How can a small protein hold on to a surface that mixes exposed nonpolar groups with charges and bare backbone? Nonpolar groups favor being covered, while polar groups pay for leaving water unless they find a new partner. That was the problem posed by the active-site region of thioredoxin from Chlamydiia, the target of a 74-residue minibinder.

Target sequence: MAESELIEQLDDGNFASFINEGVVLVDFFAEWCGPCRMLGPILKQVAEEMQGKARIAQVDIDKAQEVTAKEEIASVPTLVLYKNGEEINRIVGLKDADALSRLISSAL

Starting binder sequence: GEEELESLSEEEFLRMQVRFMRQWARRQGLEELYKLSDEEWIELIREVGGPNLATFEADDPRKIIAAYRRRAAQ

Here is the predicted structure of the unmutated complex.
Amino acid sequence: MAESELIEQLDDGNFASFINEGVVLVDFFAEWCGPCRMLGPILKQVAEEMQGKARIAQVDIDKAQEVTAKEEIASVPTLVLYKNGEEINRIVGLKDADALSRLISSAL
Amino acid sequence: GEEELESLSEEEFLRMQVRFMRQWARRQGLEELYKLSDEEWIELIREVGGPNLATFEADDPRKIIAAYRRRAAQ
């Protein structure tokens, strides 16, 4: 099985159901965004550390336009932390794994 | 020195950003854009880019296209 299965790719069809339960960190990104691409390895590390505690997902803002608009995403990368379907925090810009792990842990 | 290290780091970010914008332009079929030189891409990115190169606005690709078309019309 591929390690990429730890990070779920969300779209307009599955976003709401995915974030509805538990602690979920969602990375809103775009393919043309260089800093967004640098976040990929960081998210993989965090997903491995948080396995069984929190889930990590990504949304491509150019593909998931309804979600992007509804969540009011104005810039990329934007990371939004959800707990049981409700946004509890958001951060904009590239962050390291320690910062993201601390953010997620605060919601556990 | 320190300035050279910061300039190289900023240039590395810009060239990486150029690579991803060029790949995006290629997928969109925007031949006039993806064939531009790195320097021309950097000028467009700097005209519309965010304050710290760590983020971009969701409509920055649209702004890049508009900036290019303005320059080409001159």
């Amino acid at each position: 099985m591929a390690e990429s299965e730890l990070i779920e790719q969300l779209d307009d069809g599955n976003f709401a159901s995915f974030i509805n339960e538990g602690v979920v960190l969602v990375d809103f990104f775009a393919e043309w965004c260089g800093p967004c691409r640098m976040l990929g390895p960081i998210l993989k590390q965090v997903a491995e550390e948080m396995q069984g505690k929190a889930r990590i997902a990504q949304v491509d803002i150019d593909k998931a336009q309804e979600v992007t608009a509804k969540e009011e995403i104005a810039s990329v990368p934007t990371l939004v932390l959800y707990k049981n379907g409700e946004e509890i925090n958001r951060i904009v810009g590239l962050k390291d794994a320690d910062a993201l792990s601390r953010l997620i842990s605060s919601a556990l | 020195g320190e300035e050279e290290l910061e300039s190289l780091s900023e240039e590395e970010f810009l060239r990486m950003q150029v690579r991803f914008m060029r790949q995006w332009a290629r997928r969109q079929g925007l031949e006039e854009l993806y064939k531009l030189s790195d320097e021309e891409w950097i000028e467009l990115i700097r005209e519309v880019g965010g304050p710290n190169l760590a983020t971009f606005e969701a409509d920055d690709p649209r702004k890049i296209i508009a900036a290019y078309r303005r320059r080409a019309a001159q």

The binder approached target W32, G34, P35, R37 and M38 with its second helix, and ran a loop alongside target A74 to V76. Each step mutated the best design so far, called the reference, and was compared with it. All structures and binding outcomes were computational estimates, and none was measured.

## Step 1: Positions 16, 56 and 57

Changing M to Q at position 16, F to H at 56 and E to S at 57 was expected to reduce affinity. In helix 2, binder M16 had rested on target G34 and M38. In the loop, F56 had covered target W32 and P35 and shared a backbone hydrogen bond with V76, while E57 only grazed the target. The variant could not be placed reliably. Making two nonpolar contacts more polar was a plausible cause, though the mutations were not separated.

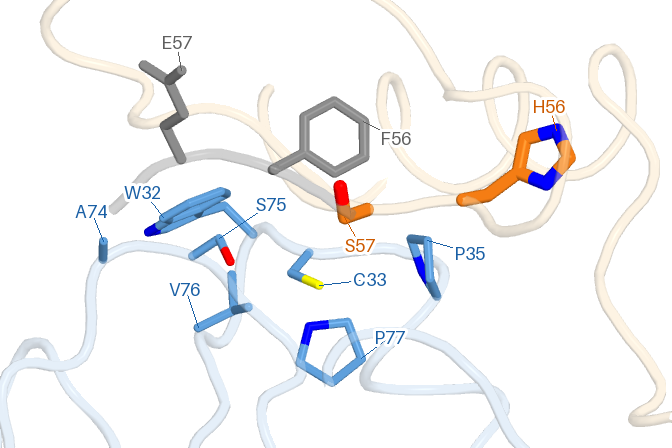
F to H at 56 and E to S at 57, overlaid on the earlier pose near target W32, P35 and V76, with old side chains gray, new ones orange and target residues blue. Throughout, dashed lines are the polar contacts of just the one model drawn; the text counts only contacts that most of the models share.

## Step 2: Positions 13 and 54

With F to Y at position 13 and A to L at 54, the design came out far behind in the prediction. Binder F13, in helix 2, had leaned on target M38, and loop residue A54 had lightly brushed P35, V76 and their neighbors. No dependable pose emerged. Both mutations added bulk, so either might have crowded the interface.

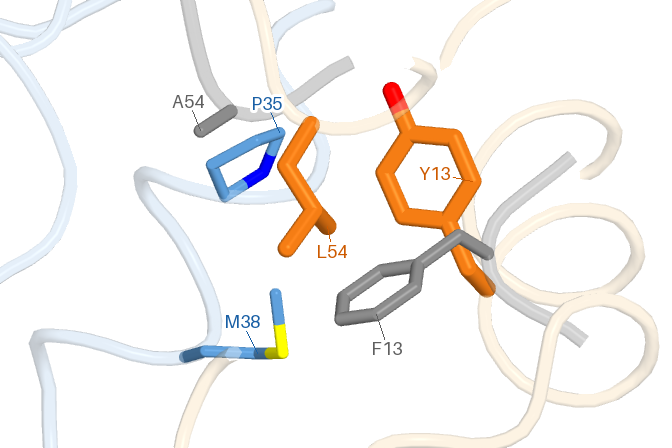
F to Y at 13 and A to L at 54, with target P35 and M38.

## Step 3: Positions 17 and 24

Two helix 2 mutations, Q to L at position 17 and W to Y at 24, were expected to reduce affinity sharply. Binder Q17 had hydrogen-bonded to the target backbone at W32 and G34, which a leucine side chain cannot do. Binder W24 had lain against target W32, and tyrosine offered a smaller ring. The new pose was uncertain, and either loss could have mattered.

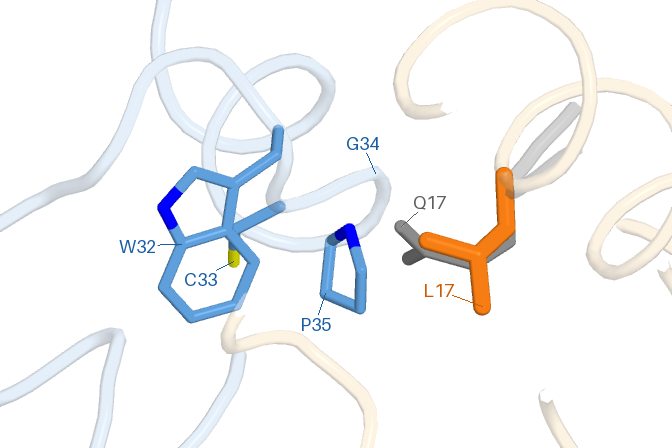
Q to L at 17, overlaid on the earlier pose beside target W32 and G34.

## Step 4: Positions 24 and 58

Pairing W to D at position 24 with A to Y at 58 put the design far behind in the prediction. Aspartate replaced the binder ring beside target W32 with a charge. Tyrosine added bulk where the binder loop had made a backbone hydrogen bond to target A74. Both were plausible liabilities, but there was no trustworthy pose to examine.

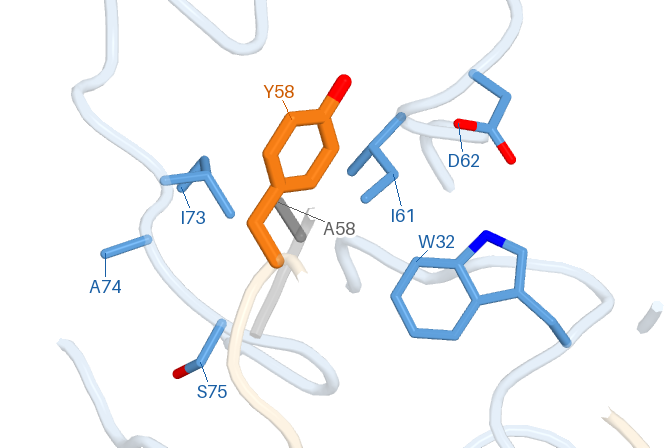
A to Y at 58, near target I73, A74 and S75.

## Step 5: Position 16

M to F at position 16 was expected to leave affinity about the same. The ring touched target G34 and M38, as methionine had, but the pose shifted. Binder F56 lost its contact with target W32, and the loop's backbone bonds to V76 and A74 disappeared, while binder E57 reached target S75 and V92. Gains and losses may have cancelled, and the starting design remained the reference.

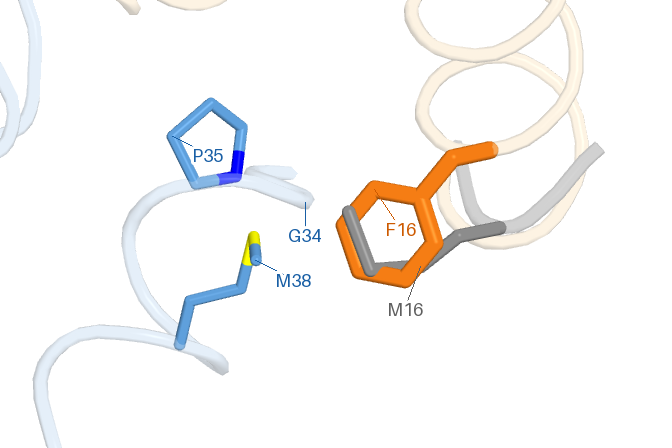
M to F at 16, beside target G34, P35 and M38.

## Step 6: Positions 20, 21 and 27

The prediction placed F to N at position 20, M to L at 21 and R to Y at 27, taken together, far behind the reference. These helix 2 residues had all faced the target: F20 against W32, G34 and R37, M21 against W32, and R27 in a salt bridge with E31. The variant had no credible pose. Disturbing so much of one helical face may have been too costly.

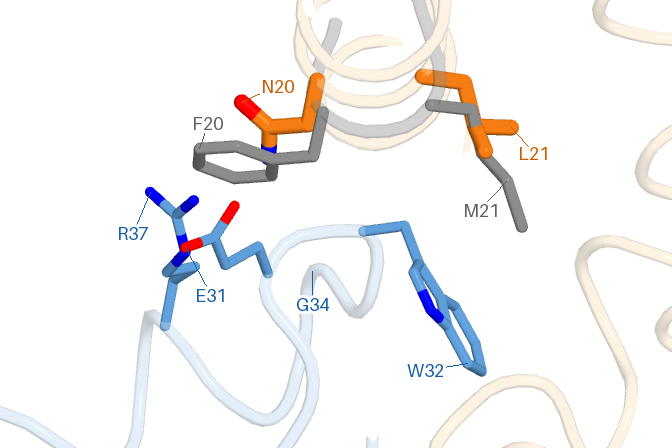
F to N at 20 and M to L at 21, overlaid on the earlier pose near target W32, G34 and R37.

## Step 7: Positions 16 and 60

M to I at position 16, combined with D to Q at 60, was expected to enhance affinity. Binder I16 kept the contacts with target G34 and M38. In helix 5, D60 had scarcely reached target W32, whereas Q60 settled against it. Binder E2 also gained a hydrogen bond involving backbone with target D96. A longer, uncharged side chain probably suited the tryptophan better, although neither mutation was tested alone. Both entered the reference.

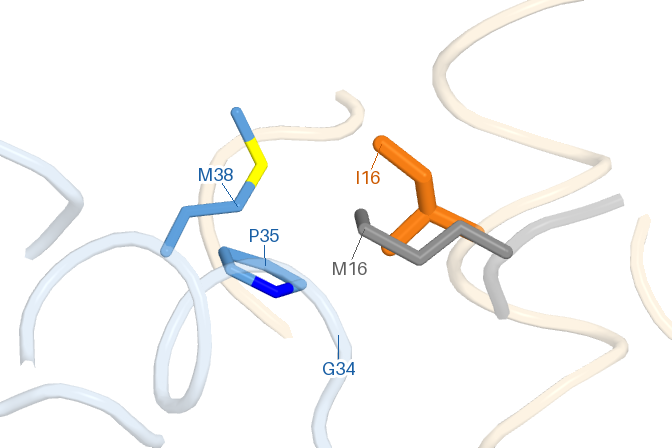
M to I at 16, beside target G34, P35 and M38.

## Step 8: Positions 20 and 27

F to E at position 20 with R to Y at 27 came out level in the prediction. Binder E20 stayed against target W32 and G34, touched C33 and formed a salt bridge with R37. Y27 made no lasting contact, giving up arginine's bridge to target E31 but also removing a positive charge near R37. One ion pair seemed to stand in for another, and the reference was unchanged.

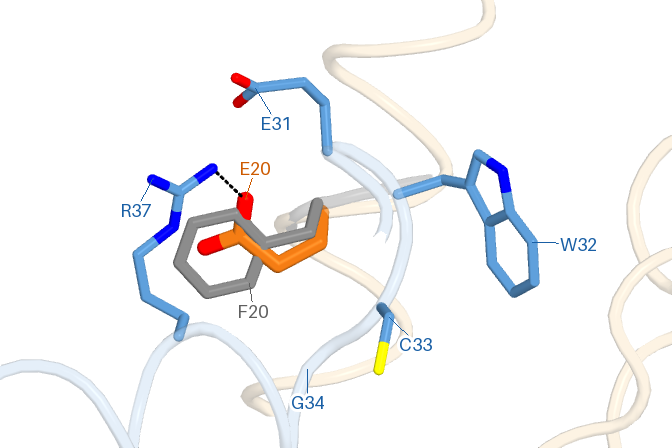
F to E at 20, among target W32, C33, G34 and R37.

## Step 9: Position 21

On its own, M to L at position 21 was expected to reduce affinity. Leucine still met target W32, but binder I16 lost touch with target G34, and E2 lost its bond to target D96. The flexible, unbranched methionine may have let helix 2 seat more closely.

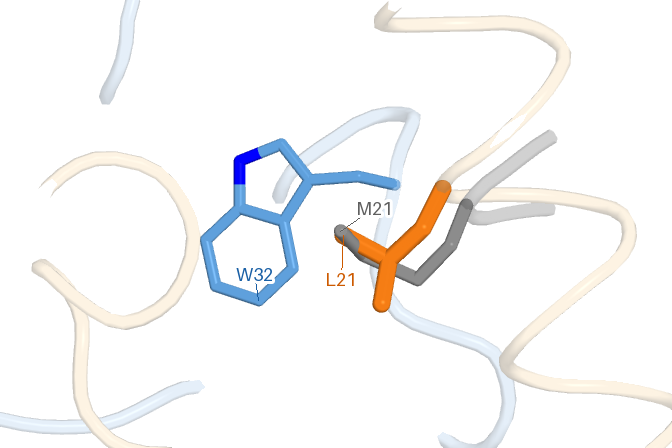
M to L at 21, next to target W32.

## Step 10: Positions 20 and 27

Little change in affinity was expected from F to S at position 20 plus R to Y at 27. Binder S20 retained contact with target W32, lost G34 and hydrogen-bonded to R37, while Y27 again found no stable partner. As in step 8, a polar interaction with R37 may have offset the missing ring. Neither mutation was kept.

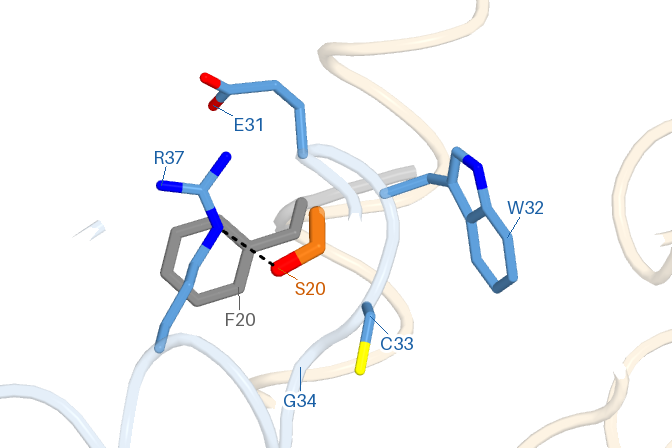
F to S at 20, near target W32, G34 and R37.

## Step 11: Position 17

A large reduction in affinity was expected for Q to Y at position 17. The glutamine's hydrogen bonds to the target backbone at W32 and G34 gave way to a model with no well-defined binding mode. Tyrosine can hydrogen-bond, but its hydroxyl sits at the end of a long, rigid group. Together with step 3, this suggested that the site needed both the polarity and the shape of the amide.

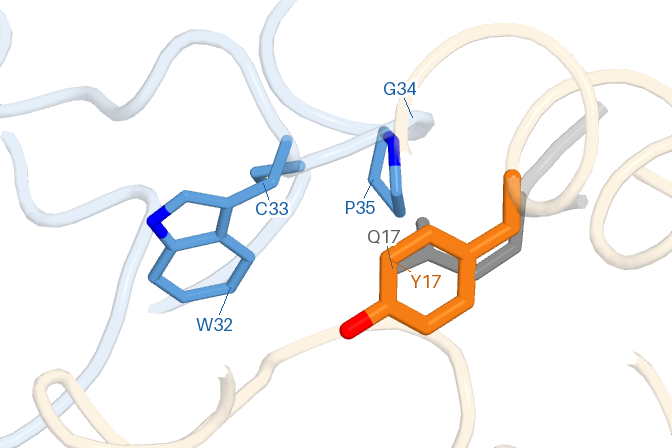
Q to Y at 17, beside target W32, C33, G34 and P35.

## Step 12: Position 20

F to Y at position 20 came out ahead in the prediction. The binder ring remained against target W32 and R37 and no longer touched G34. No new hydrogen bond appeared, so the contacts did not explain the gain, though a hydroxyl-bearing ring might suit a border between aromatic and charged residues. Y20 joined the reference.

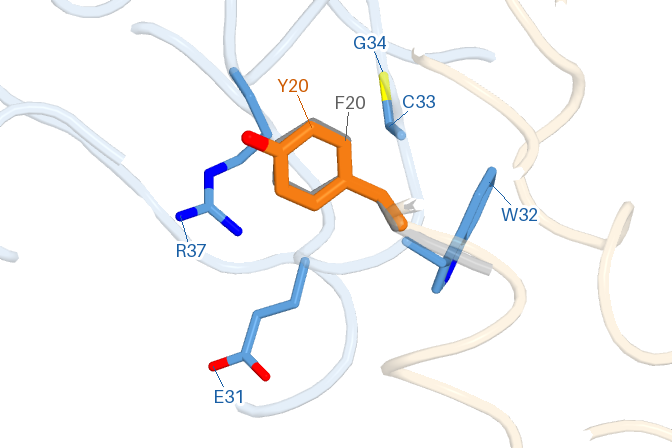
F to Y at 20, with target E31, W32 and R37.

## Step 13: Position 24

Replacing W with F at position 24 was expected to reduce affinity. Phenylalanine still touched target W32, while binder L5 lost contact with target D96. Tryptophan's broader ring probably covered W32 better, an inference consistent with the tyrosine and aspartate variants of steps 3 and 4.

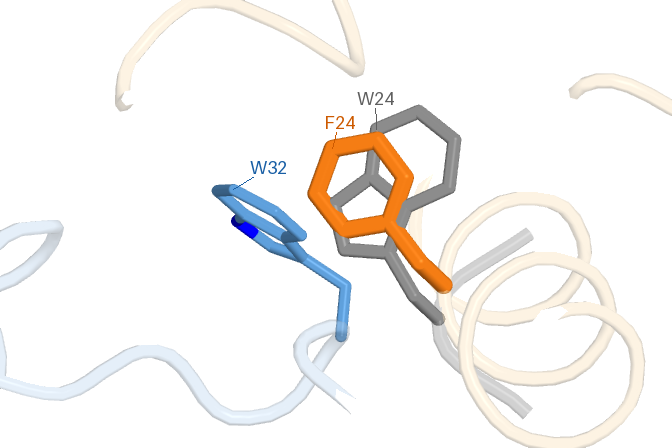
W to F at 24, against target W32.

## Step 14: Positions 21 and 60

The design carrying M to W at position 21 and Q to Y at 60 came out behind in the prediction. Both rings reached target W32, as their predecessors had, but other contacts rearranged. Binder L5 traded target D96 for M38, F13 traded target L94 for P35, and I16 lost target G34. The extra bulk may have nudged the binder out of position, with either mutation responsible.

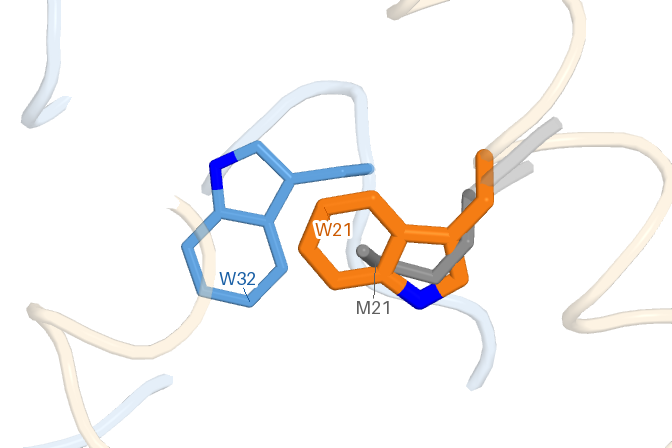
M to W at 21, next to target W32.

## Step 15: Position 56

F to Y at position 56 was expected to enhance affinity. This loop residue kept its contacts with target W32 and P35 and its backbone hydrogen bond with V76. Aromatic rings generally fit well against proline and tryptophan, but the unchanged contacts left the hydroxyl's benefit unexplained. Y56 was carried forward.

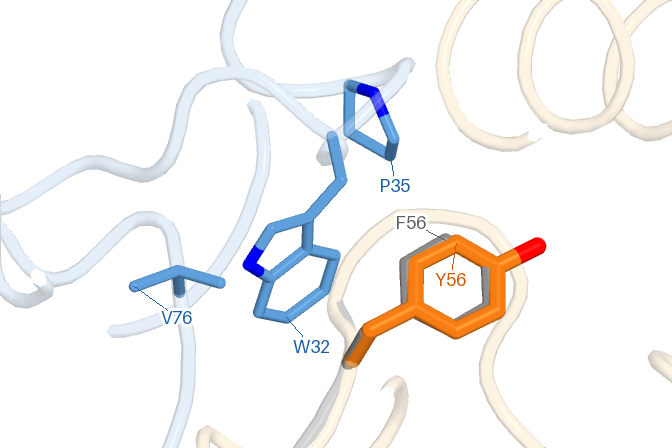
F to Y at 56, with target W32, P35 and V76.

## Step 16: Positions 16 and 20

I to L at position 16, together with Y to F at 20, fell behind in the prediction. Binder L16 touched the same target residues, G34 and M38, and F20 regained G34 alongside W32 and R37. Reversing the favorable mutation of step 12 might have accounted for the decline, leaving leucine's effect unknown.

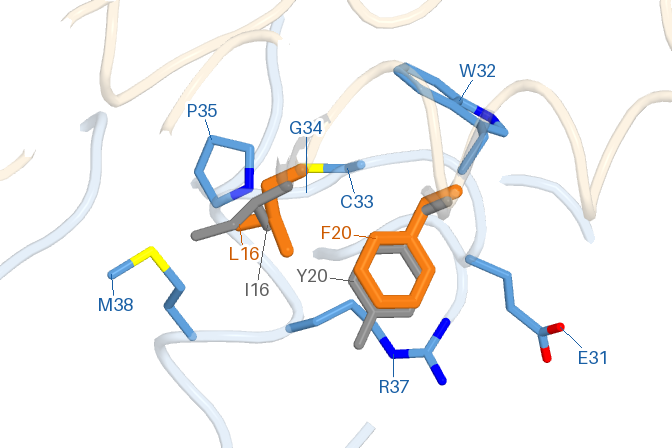
I to L at 16 and Y to F at 20, near target W32, G34, R37 and M38.

## Step 17: Positions 2, 5 and 27

E to P at position 2, L to F at 5 and R to K at 27 were jointly expected to enhance affinity. In helix 1, E2 had only skimmed target D96, whereas P2 met I42. F5 retained leucine's contacts with target L94, K95 and D96 and added M38 and I42. Binder K27 preserved the salt bridge to target E31 without arginine's close approach to R37, although binder A54 lost contact with target L94. Wider nonpolar coverage and less charge repulsion could both have helped. All three mutations passed into the reference.

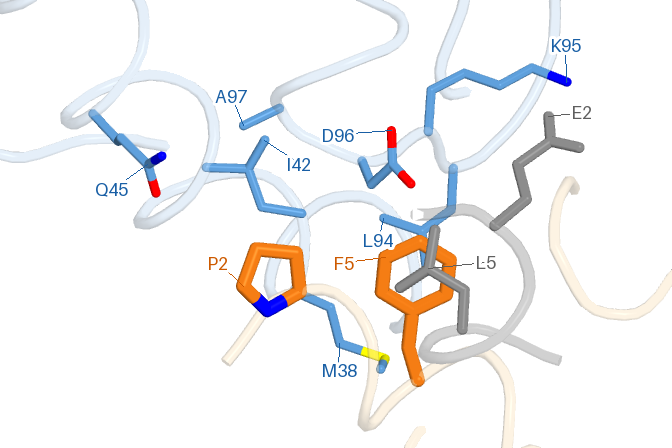
E to P at 2 and L to F at 5, near target M38, I42, L94 and D96.

## Step 18: Position 60

With Q to F at position 60, the design came out ahead in the prediction. Phenylalanine took over glutamine's contact with target W32, while binder P2 lost touch with target I42. A nonpolar ring probably complemented the tryptophan better than an amide did. Tyrosine here had accompanied a decline in step 14, but only alongside the mutation at 21. F60 was retained.

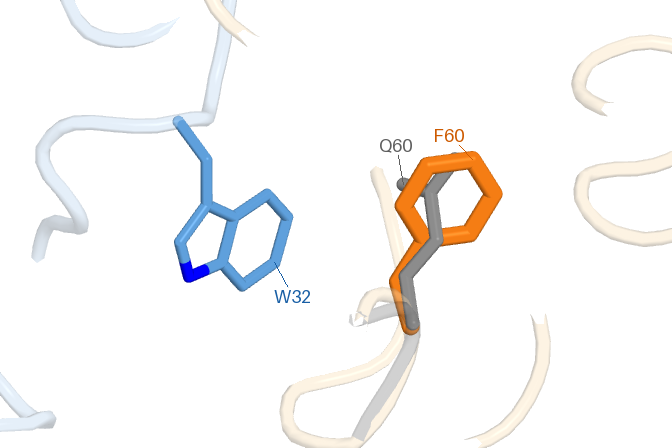
Q to F at 60, against target W32.

## What the target wants from a binder

The design from step 18 was the best overall, with a confidently modelled interface and a predicted affinity far above the start. It carried the new residues P2, F5, I16, Y20, K27, Y56 and F60.

Final binder sequence: GPEEFESLSEEEFLRIQVRYMRQWARKQGLEELYKLSDEEWIELIREVGGPNLATYEADFPRKIIAAYRRRAAQ

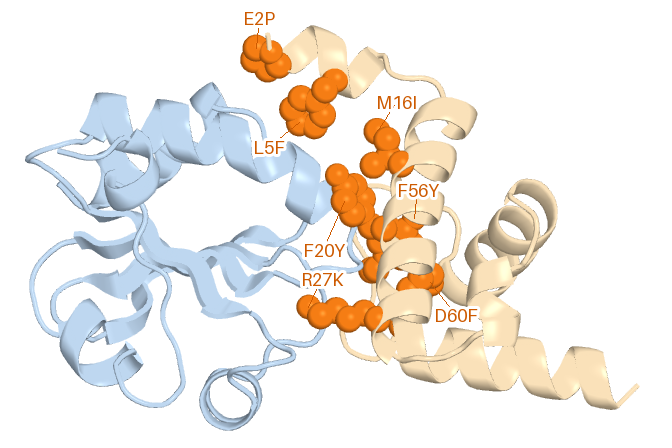
The final complex, with the target pale blue, the binder pale orange and side chains that differ from the start as orange spheres.

The predictions favored surrounding target W32 with aromatic and nonpolar side chains: binder Y20, M21, W24, Y56, F60 and P61. Single mutations supported tyrosine over phenylalanine at 20 and 56, phenylalanine over glutamine at 60, methionine over leucine at 21 and tryptophan over phenylalanine at 24. Nonpolar binder residues also covered target M38, namely F13, I16 and F5, though the last two arrived with other mutations.

The favored polar groups had specific partners. Binder Q17 bonded to the target backbone at W32 and G34, and the binder's loop backbone at 54, 56 and 58 paired with target L94, V76 and A74. Binder K27 bridged to target E31, although that bridge appeared replaceable when position 20 engaged R37.

The predictions argued most clearly against replacing binder Q17 or shrinking W24. They also cautioned, from combined mutations only, against added bulk at 13, 21, 54 and 58, and against making 16 and 56 polar together.